Engineer: The target is Drosophila mitochondrial ribosomal protein uL10m (mRpL10): RGKINIQRPKAPHYERARVVAVTQPKYPELPKAKSCFKTRAERTQQQQENPYNEIIAREVRNWLDHSRLVAFFHLSSITADDIFRVRVQLHKQNLHLKSYGSKIIEQAVKNTRYEAIVPLFHSNHCIVFSPDPEKTAALLRIVRRVPQMVLLGGIVEETMLSRNQLVAYAQMPGLHAVQAQLVQTLSQAPGHLIQQLQAHQNSFVQVLDVHAKNQMNEETPKST

The starting antibody Fv, numbered sequentially along each chain, is: VH: QVELVQSGAEVKKPGESLKISCKGSGYSFTDYWIGWVRQAPGKGLEWMGQIYPGDSDTRYSPSFQGQVTISADKSISTAYLQWSSLKASDTAMYYCATSFLYWGEFDYWGQGTLVTVSS VL: DIALTQPASVSGSPGQSITISCTGTSSDVGGYNYVSWYQQHPGKAPKLMIYDVSNRPSGVSNRFSGSKSGNTASLTISGLQAEDEADYYCSSYTSYSDPYVFGGGTKLTVL

The two are predicted to dock like this:
Amino acid sequence: RGKINIQRPKAPHYERARVVAVTQPKYPELPKAKSCFKTRAERTQQQQENPYNEIIAREVRNWLDHSRLVAFFHLSSITADDIFRVRVQLHKQNLHLKSYGSKIIEQAVKNTRYEAIVPLFHSNHCIVFSPDPEKTAALLRIVRRVPQMVLLGGIVEETMLSRNQLVAYAQMPGLHAVQAQLVQTLSQAPGHLIQQLQAHQNSFVQVLDVHAKNQMNEETPKST
Amino acid sequence: QVELVQSGAEVKKPGESLKISCKGSGYSFTDYWIGWVRQAPGKGLEWMGQIYPGDSDTRYSPSFQGQVTISADKSISTAYLQWSSLKASDTAMYYCATSFLYWGEFDYWGQGTLVTVSS
Amino acid sequence: DIALTQPASVSGSPGQSITISCTGTSSDVGGYNYVSWYQQHPGKAPKLMIYDVSNRPSGVSNRFSGSKSGNTASLTISGLQAEDEADYYCSSYTSYSDPYVFGGGTKLTVL
Repeated sequence: RGKINIQRPKAPHYERARVVAVTQPKYPELPKAKSCFKTRAERTQQQQENPYNEIIAREVRNWLDHSRLVAFFHLSSITADDIFRVRVQLHKQNLHLKSYGSKIIEQAVKNTRYEAIVPLFHSNHCIVFSPDPEKTAALLRIVRRVPQMVLLGGIVEETMLSRNQLVAYAQMPGLHAVQAQLVQTLSQAPGHLIQQLQAHQNSFVQVLDVHAKNQMNEETPKST
Repeated sequence: QVELVQSGAEVKKPGESLKISCKGSGYSFTDYWIGWVRQAPGKGLEWMGQIYPGDSDTRYSPSFQGQVTISADKSISTAYLQWSSLKASDTAMYYCATSFLYWGEFDYWGQGTLVTVSS
Repeated sequence: DIALTQPASVSGSPGQSITISCTGTSSDVGGYNYVSWYQQHPGKAPKLMIYDVSNRPSGVSNRFSGSKSGNTASLTISGLQAEDEADYYCSSYTSYSDPYVFGGGTKLTVL
């Protein structure tokens, strides 16, 4: 397993190379071994089929398969602190903000009906996934204060929607308003019951996972 | 219908503890921030802080950090504002409020709880 | 309430338009579109009238409008009515930070 480069890799190296060039007397060549090794190593690792790319592509496929709401955004320049706070706010509504490289998206949707989304990822972008299409209105309300996230379109219940269609979907008072009202009415009387049922489900899954793992002490990790 | 019902008025002496409540109904209590706003007699509104009951994420105004405790019991859809030792300057009306706009714009308010602290 | 400045009082006659100002800084009112306005009648809880500078919540009369210029936000009430007599507070939220600030409030008197 090679070095993992999760950040823009060359800023410190570039800045240092500039300083060295100014202070070196005659031929301001960077030490060829240092510069070449770093650049060559990074290129080689990126050009090899990195096993992480397939793992990440499977993650994207899992999100697409298990999300009844998927929204695509163009992402302008935004600070890491600001995007983190947006991610936290979205996560509270079961909206999962993710970013993936365009090649990983292309790999994830290859041979699926979602291949048409690939052009959306030619620019800087992010994706919001959720199992609950009722959260479309919440998503749009939260991002209204985030001008750096520009809605491109989405997928609702396996149907691709344009930006305008998704906005219209979020504003529909019909079925979604009735479903939300019904959920709110049920939650009013036994709100903690709904939480207990969800916690029970999670706890039950965790118990089964631990139990299976304990009985398979030396086997490959169980699928979850 | 969305409703925030606060506990009744309190008359206390300096140094006593107090916990007032705000019960939410008609909506999913755990999905929205609920905040506390103070209004001293004849004075303006002051944001004290807020809590997200779903995960207990709690935020305080710098002016009230360490002065009060904000908490919630999601099993009974109730948020709390709590003092360990009241001061006469804590005499005020206290409102709870929630935001369906997700960023602290308070569009639903409780009726208020008047707290009087005097000797 | 120290960051947002409102006039202490404003008055107008029925049918007039009046404007209440809320002056902040380039770090809040001037830099962001997160200004809200609240109406409070005596003995009652505040009511949200305007959010995001100019948006009205459902159920708020279109006589209420909001705007911003530079570091000053404005609430305008047209067709003034006796029921509009109340205290009005602006508020601002800086970027994505948690501090939420109210102005000092403006008492509107309908003559």

How does it sit?

Analyst: Every structure and outcome here is computed, not measured. Heavy-chain Y102 and W103 lie against target Q89 and I142. Heavy-chain D55 and D57 form salt bridges with target K92, while heavy-chain E105 and light-chain D52 pair with target R144 and R145. Light-chain Y96 rests on target D82, R85, V86 and V146.

Engineer: What does heavy-chain E to W at position 105, in CDR-H3, do?

Analyst: It gives a predicted loss. Tryptophan still touches target R145, but both salt bridges disappear and the pose shifts. This basic patch probably prefers an acid.

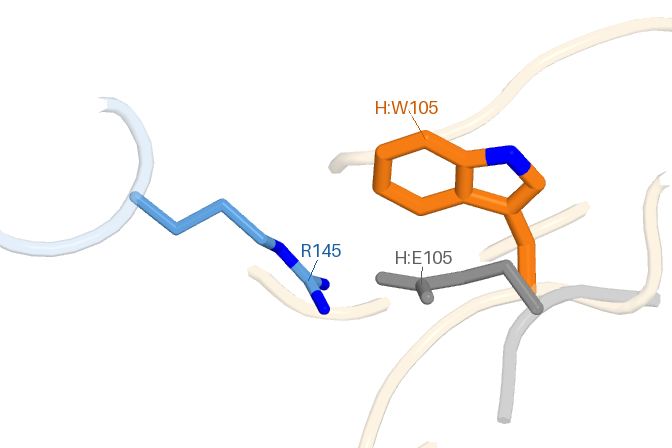
Heavy-chain E to W at position 105 beside target R145, with the old side chain gray, the new orange and target residues blue. Here and below, any dashes link polar atoms that lie close in one sampled model; a bond that most other predictions lack is treated as absent in the text.

Engineer: And heavy-chain F to L at position 100, in CDR-H3, with light-chain S to H at position 36, in CDR-L1?

Analyst: A large predicted loss. Heavy-chain F100 originally hydrogen-bonds to target R141 through its backbone, while light-chain S36 has no stable contact. The candidate cannot be placed reliably, so the cause is unclear.

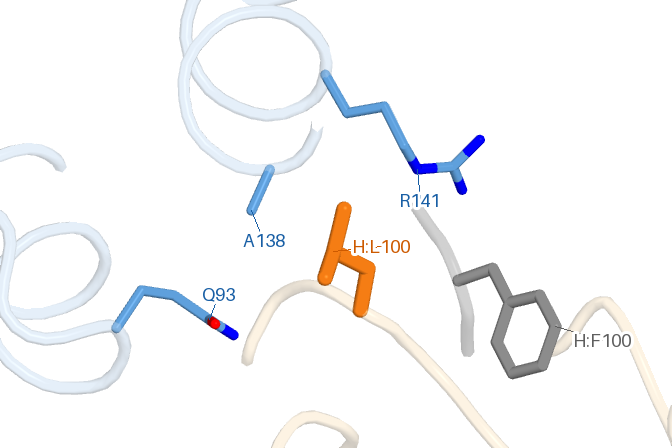
Heavy-chain F to L at position 100, with target Q93, A138 and R141.

Engineer: What about heavy-chain Q to I at position 50, F to L at position 100 and E to D at position 105, plus light-chain Y to F at position 100?

Analyst: Again the predicted loss is large, with no dependable pose. Of these residues, only heavy-chain F100 and E105 originally engage the target. Both candidates carrying that leucine fare badly, but neither isolates it.

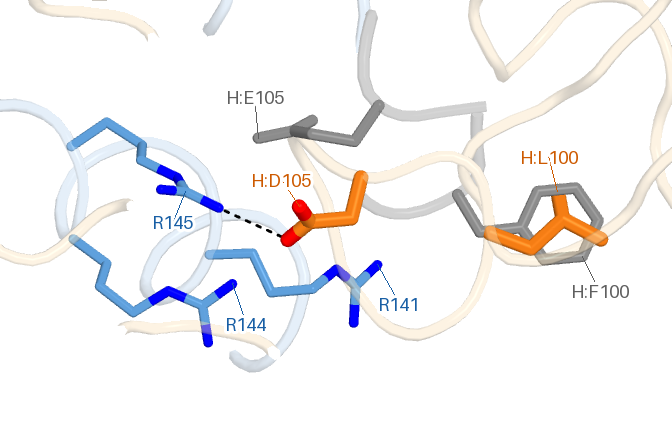
Heavy-chain E to D at position 105 and F to L at position 100, with target R141, R144 and R145.

Engineer: Suppose heavy-chain E to D at position 105 accompanies light-chain Y to W at position 96, in CDR-L3?

Analyst: That also brings a large predicted loss. It shortens the acid reaching target R144 and R145 and enlarges the ring against target R85, but the pose is too uncertain to blame either.

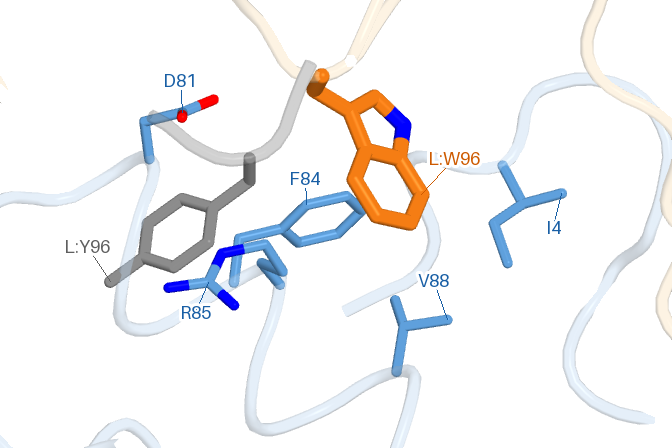
Light-chain Y to W at position 96, with target F84, R85 and V88.

Engineer: And those two mutations together with heavy-chain T to R at position 98, light-chain V to I at position 29 and light-chain Y to F at position 100?

Analyst: A large predicted gain makes this the current lead, in a different pose. Heavy-chain D105 bridges only to target R145. Light-chain W96 gives up the tyrosine's hydrogen bond to the target R145 backbone and lies on target F84, R85 and V88, a plausible seat for a broad ring. The three added mutations make no consistent contact, yet together they reverse the outcome, perhaps by reshaping the loops.

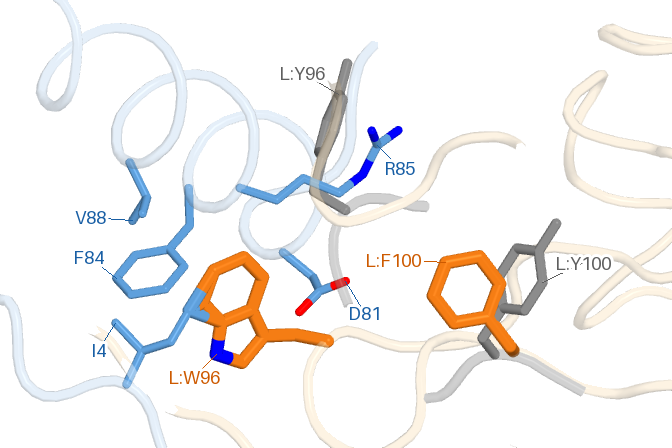
Light-chain Y to W at position 96 and Y to F at position 100, with target F84, R85 and V88.

Engineer: From there, what of light-chain Y to E at position 51, in the framework, and W to L at position 96?

Analyst: The result is a predicted loss. Position 51 trades packing against target R145 for a salt bridge to R144. The pose shifts, and leucine meets target D82 and V146 instead of the F84 patch. Losing either aromatic surface could be responsible.

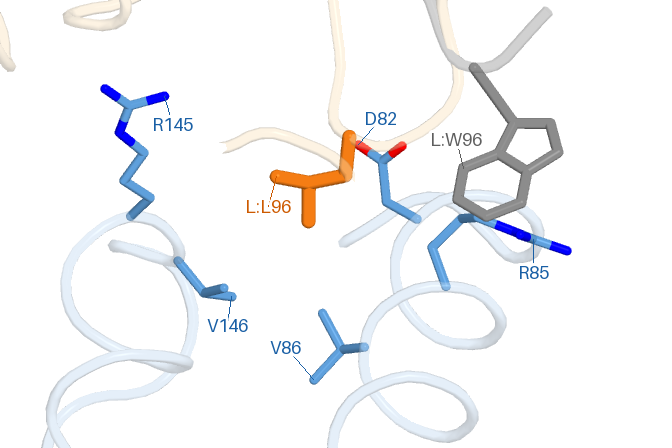
Light-chain W to L at position 96, with target D82, R85 and V146.

Engineer: How about light-chain Y to R at position 93 and W to Q at position 96, both in CDR-L3?

Analyst: They produce a large predicted loss. Both rings previously lean on target R85. In the shifted pose, glutamine only grazes it, and arginine pairs with target D82 but brings positive charge near R85. Lost packing and repulsion may both contribute.

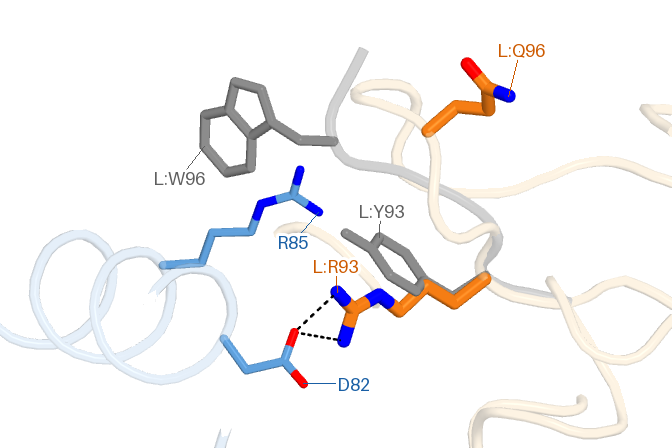
Light-chain Y to R at position 93 and W to Q at position 96, with target D82 and R85.

Engineer: What follows from heavy-chain Q to I at position 50 and S to A at position 56, in CDR-H2, with light-chain S to H at position 36?

Analyst: A predicted gain, so all three enter the current lead. None of the old residues holds a target contact, and only the histidine now brushes target R145. Heavy-chain W103 gains packing against target I142 and a hydrogen bond to the R145 backbone, suggesting an indirect benefit.

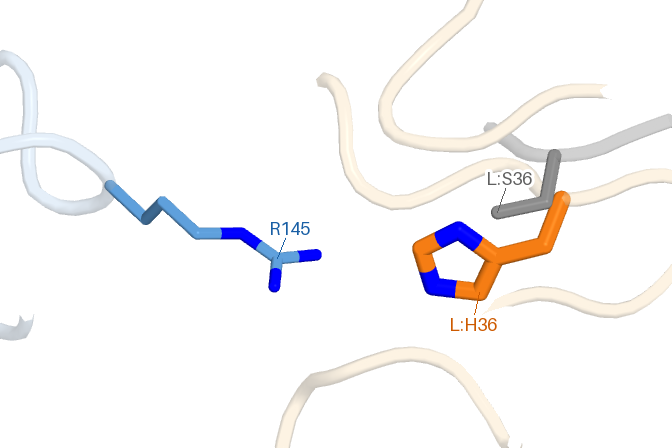
Light-chain S to H at position 36, with target R145.

Engineer: And heavy-chain A to S at position 56 with light-chain S to A at position 91, in CDR-L3?

Analyst: The prediction is essentially unchanged, and the current lead stays. Neither position engages the target before or after, so heavy-chain A56 looks dispensable.

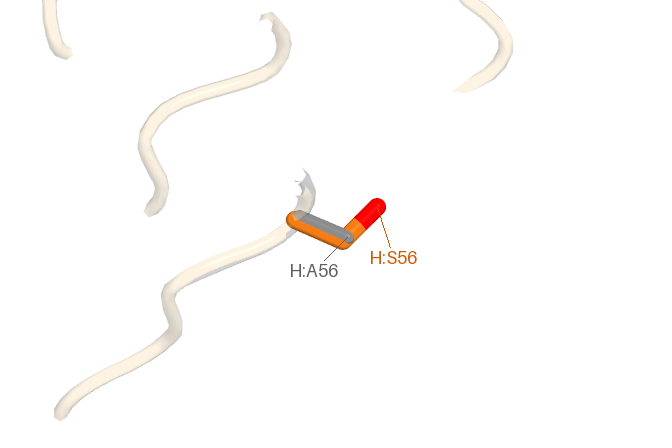
Heavy-chain A to S at position 56, with no target residue near enough to draw.

Engineer: What about heavy-chain D to E at position 105 alone?

Analyst: It comes out about level and is not kept. Either acid forms the salt bridge with target R145, so length seems to matter little here.

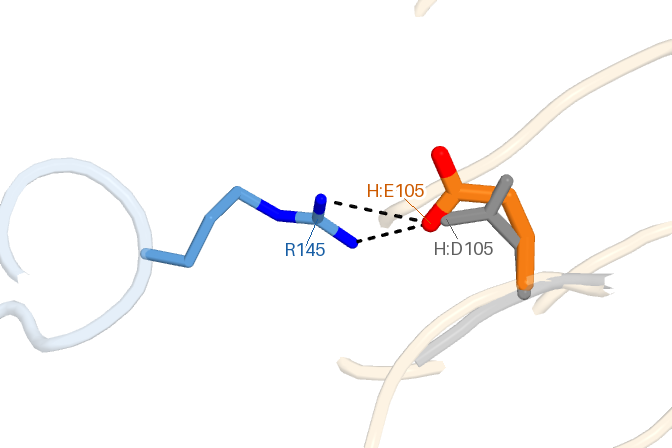
Heavy-chain D to E at position 105, with target R145.

Engineer: And that mutation with light-chain G to K at position 31, in CDR-L1?

Analyst: This candidate shows a predicted loss. The bridge to target R145 survives, and lysine skims target D82 where glycine has no steady partner. However, heavy-chain W33 and F100 lose their hydrogen bonds to target Q89. Since the glutamate alone is neutral, lysine is the likelier cause.

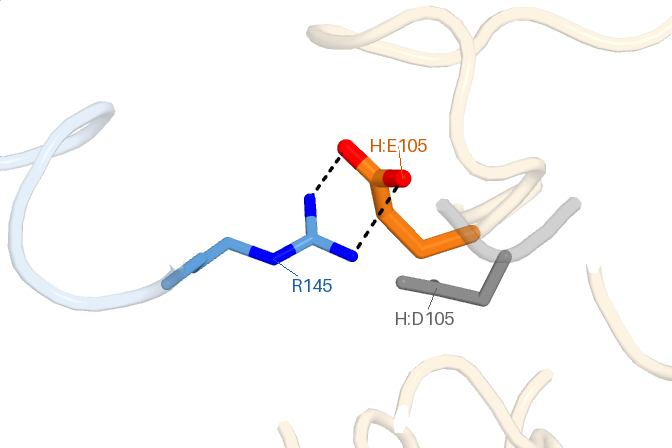
Heavy-chain D to E at position 105, beside target R145.

Engineer: What if heavy-chain D to E at position 105 comes with Y to V at position 108, also in CDR-H3?

Analyst: There is no appreciable predicted change, so the current lead stands. The acid still pairs with target R145, and neither residue at position 108 makes a lasting contact.

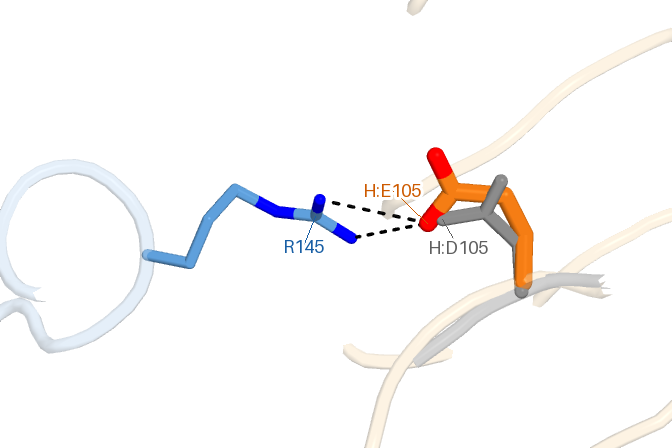
Target R145 and heavy-chain D to E at position 105.

Engineer: How do heavy-chain W to D at position 103, in CDR-H3, and light-chain Y to W at position 34, in CDR-L1, fare?

Analyst: Together they give a predicted loss. Heavy-chain W103 spans target R85, V86, Q89, I142 and V146. Aspartate replaces that packing with polar bonds to Q89 and R145, while heavy-chain D105 loses its salt bridge. Light-chain position 34 swaps a hydrogen bond to the target R145 backbone for packing. Uncovering the hydrophobic patch probably hurts, though neither mutation is isolated.

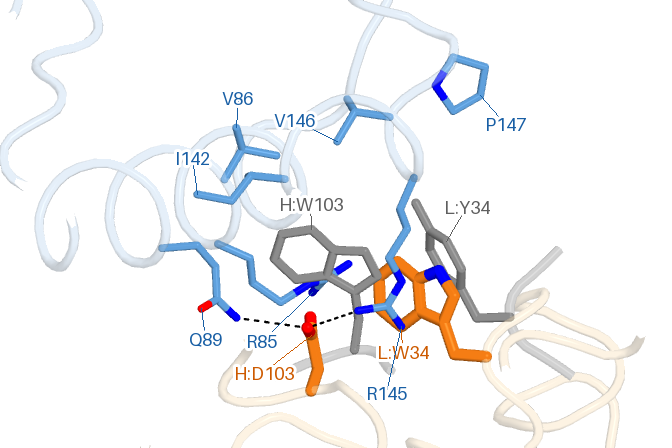
Heavy-chain W to D at position 103 and light-chain Y to W at position 34, with target V86, Q89, I142 and R145.

Engineer: And heavy-chain D to E at position 105 with light-chain T to A at position 94, in CDR-L3?

Analyst: A slight predicted gain carries both forward. The acid keeps its bridge to target R145, and light-chain Y34 and D52 now also press against that arginine. Position 94 has no stable contact either way, so any contribution is presumably indirect.

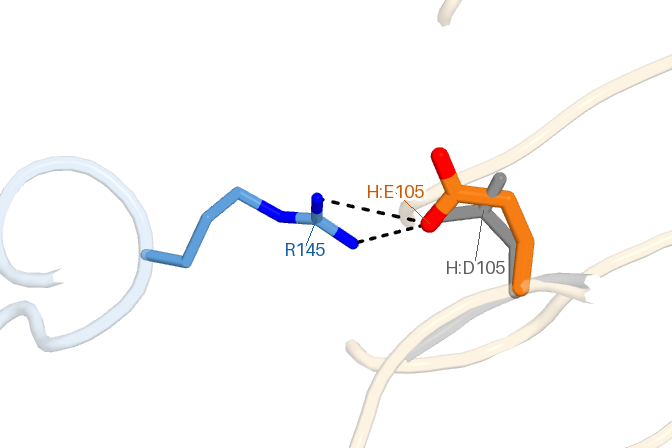
Heavy-chain D to E at position 105, shown with target R145.

Engineer: Which design ranks highest overall?

Analyst: That last candidate, with a large predicted gain over the start: VH: QVELVQSGAEVKKPGESLKISCKGSGYSFTDYWIGWVRQAPGKGLEWMGIIYPGDADTRYSPSFQGQVTISADKSISTAYLQWSSLKASDTAMYYCARSFLYWGEFDYWGQGTLVTVSS VL: DIALTQPASVSGSPGQSITISCTGTSSDIGGYNYVHWYQQHPGKAPKLMIYDVSNRPSGVSNRFSGSKSGNTASLTISGLQAEDEADYYCSSYASWSDPFVFGGGTKLTVL

It carries heavy-chain I50, A56 and R98 and light-chain I29, H36, A94, W96 and F100, with heavy-chain E105 restored.

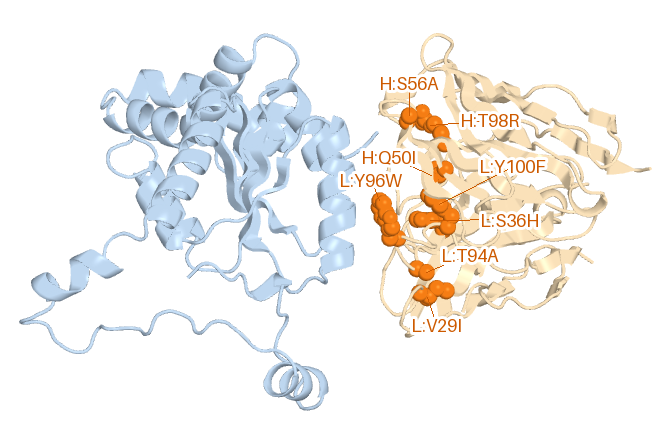
The final complex, target pale blue and binder pale orange, with side chains that differ from the start as orange spheres.

Engineer: What does this target want from a binder?

Analyst: The predictions favor aromatic rings on its helices, flanked by acids. Heavy-chain W103 covers target V86, I142 and V146, with heavy-chain F100 and L101 alongside, while light-chain Y93 and W96 lie against target R85. Heavy-chain W33 and the CDR-H3 backbone hydrogen-bond to target Q89. Light-chain D52 and either acid at heavy-chain position 105 meet target R145, and heavy-chain D55 and D57 meet target K92.

They disfavor removing the acid at heavy-chain position 105, along with candidates that trade those rings for smaller or polar side chains or add positive charge near target D82 and R85. Residues outside the interface appear to matter too, since the same contact mutations give a predicted loss or gain depending on what accompanies them.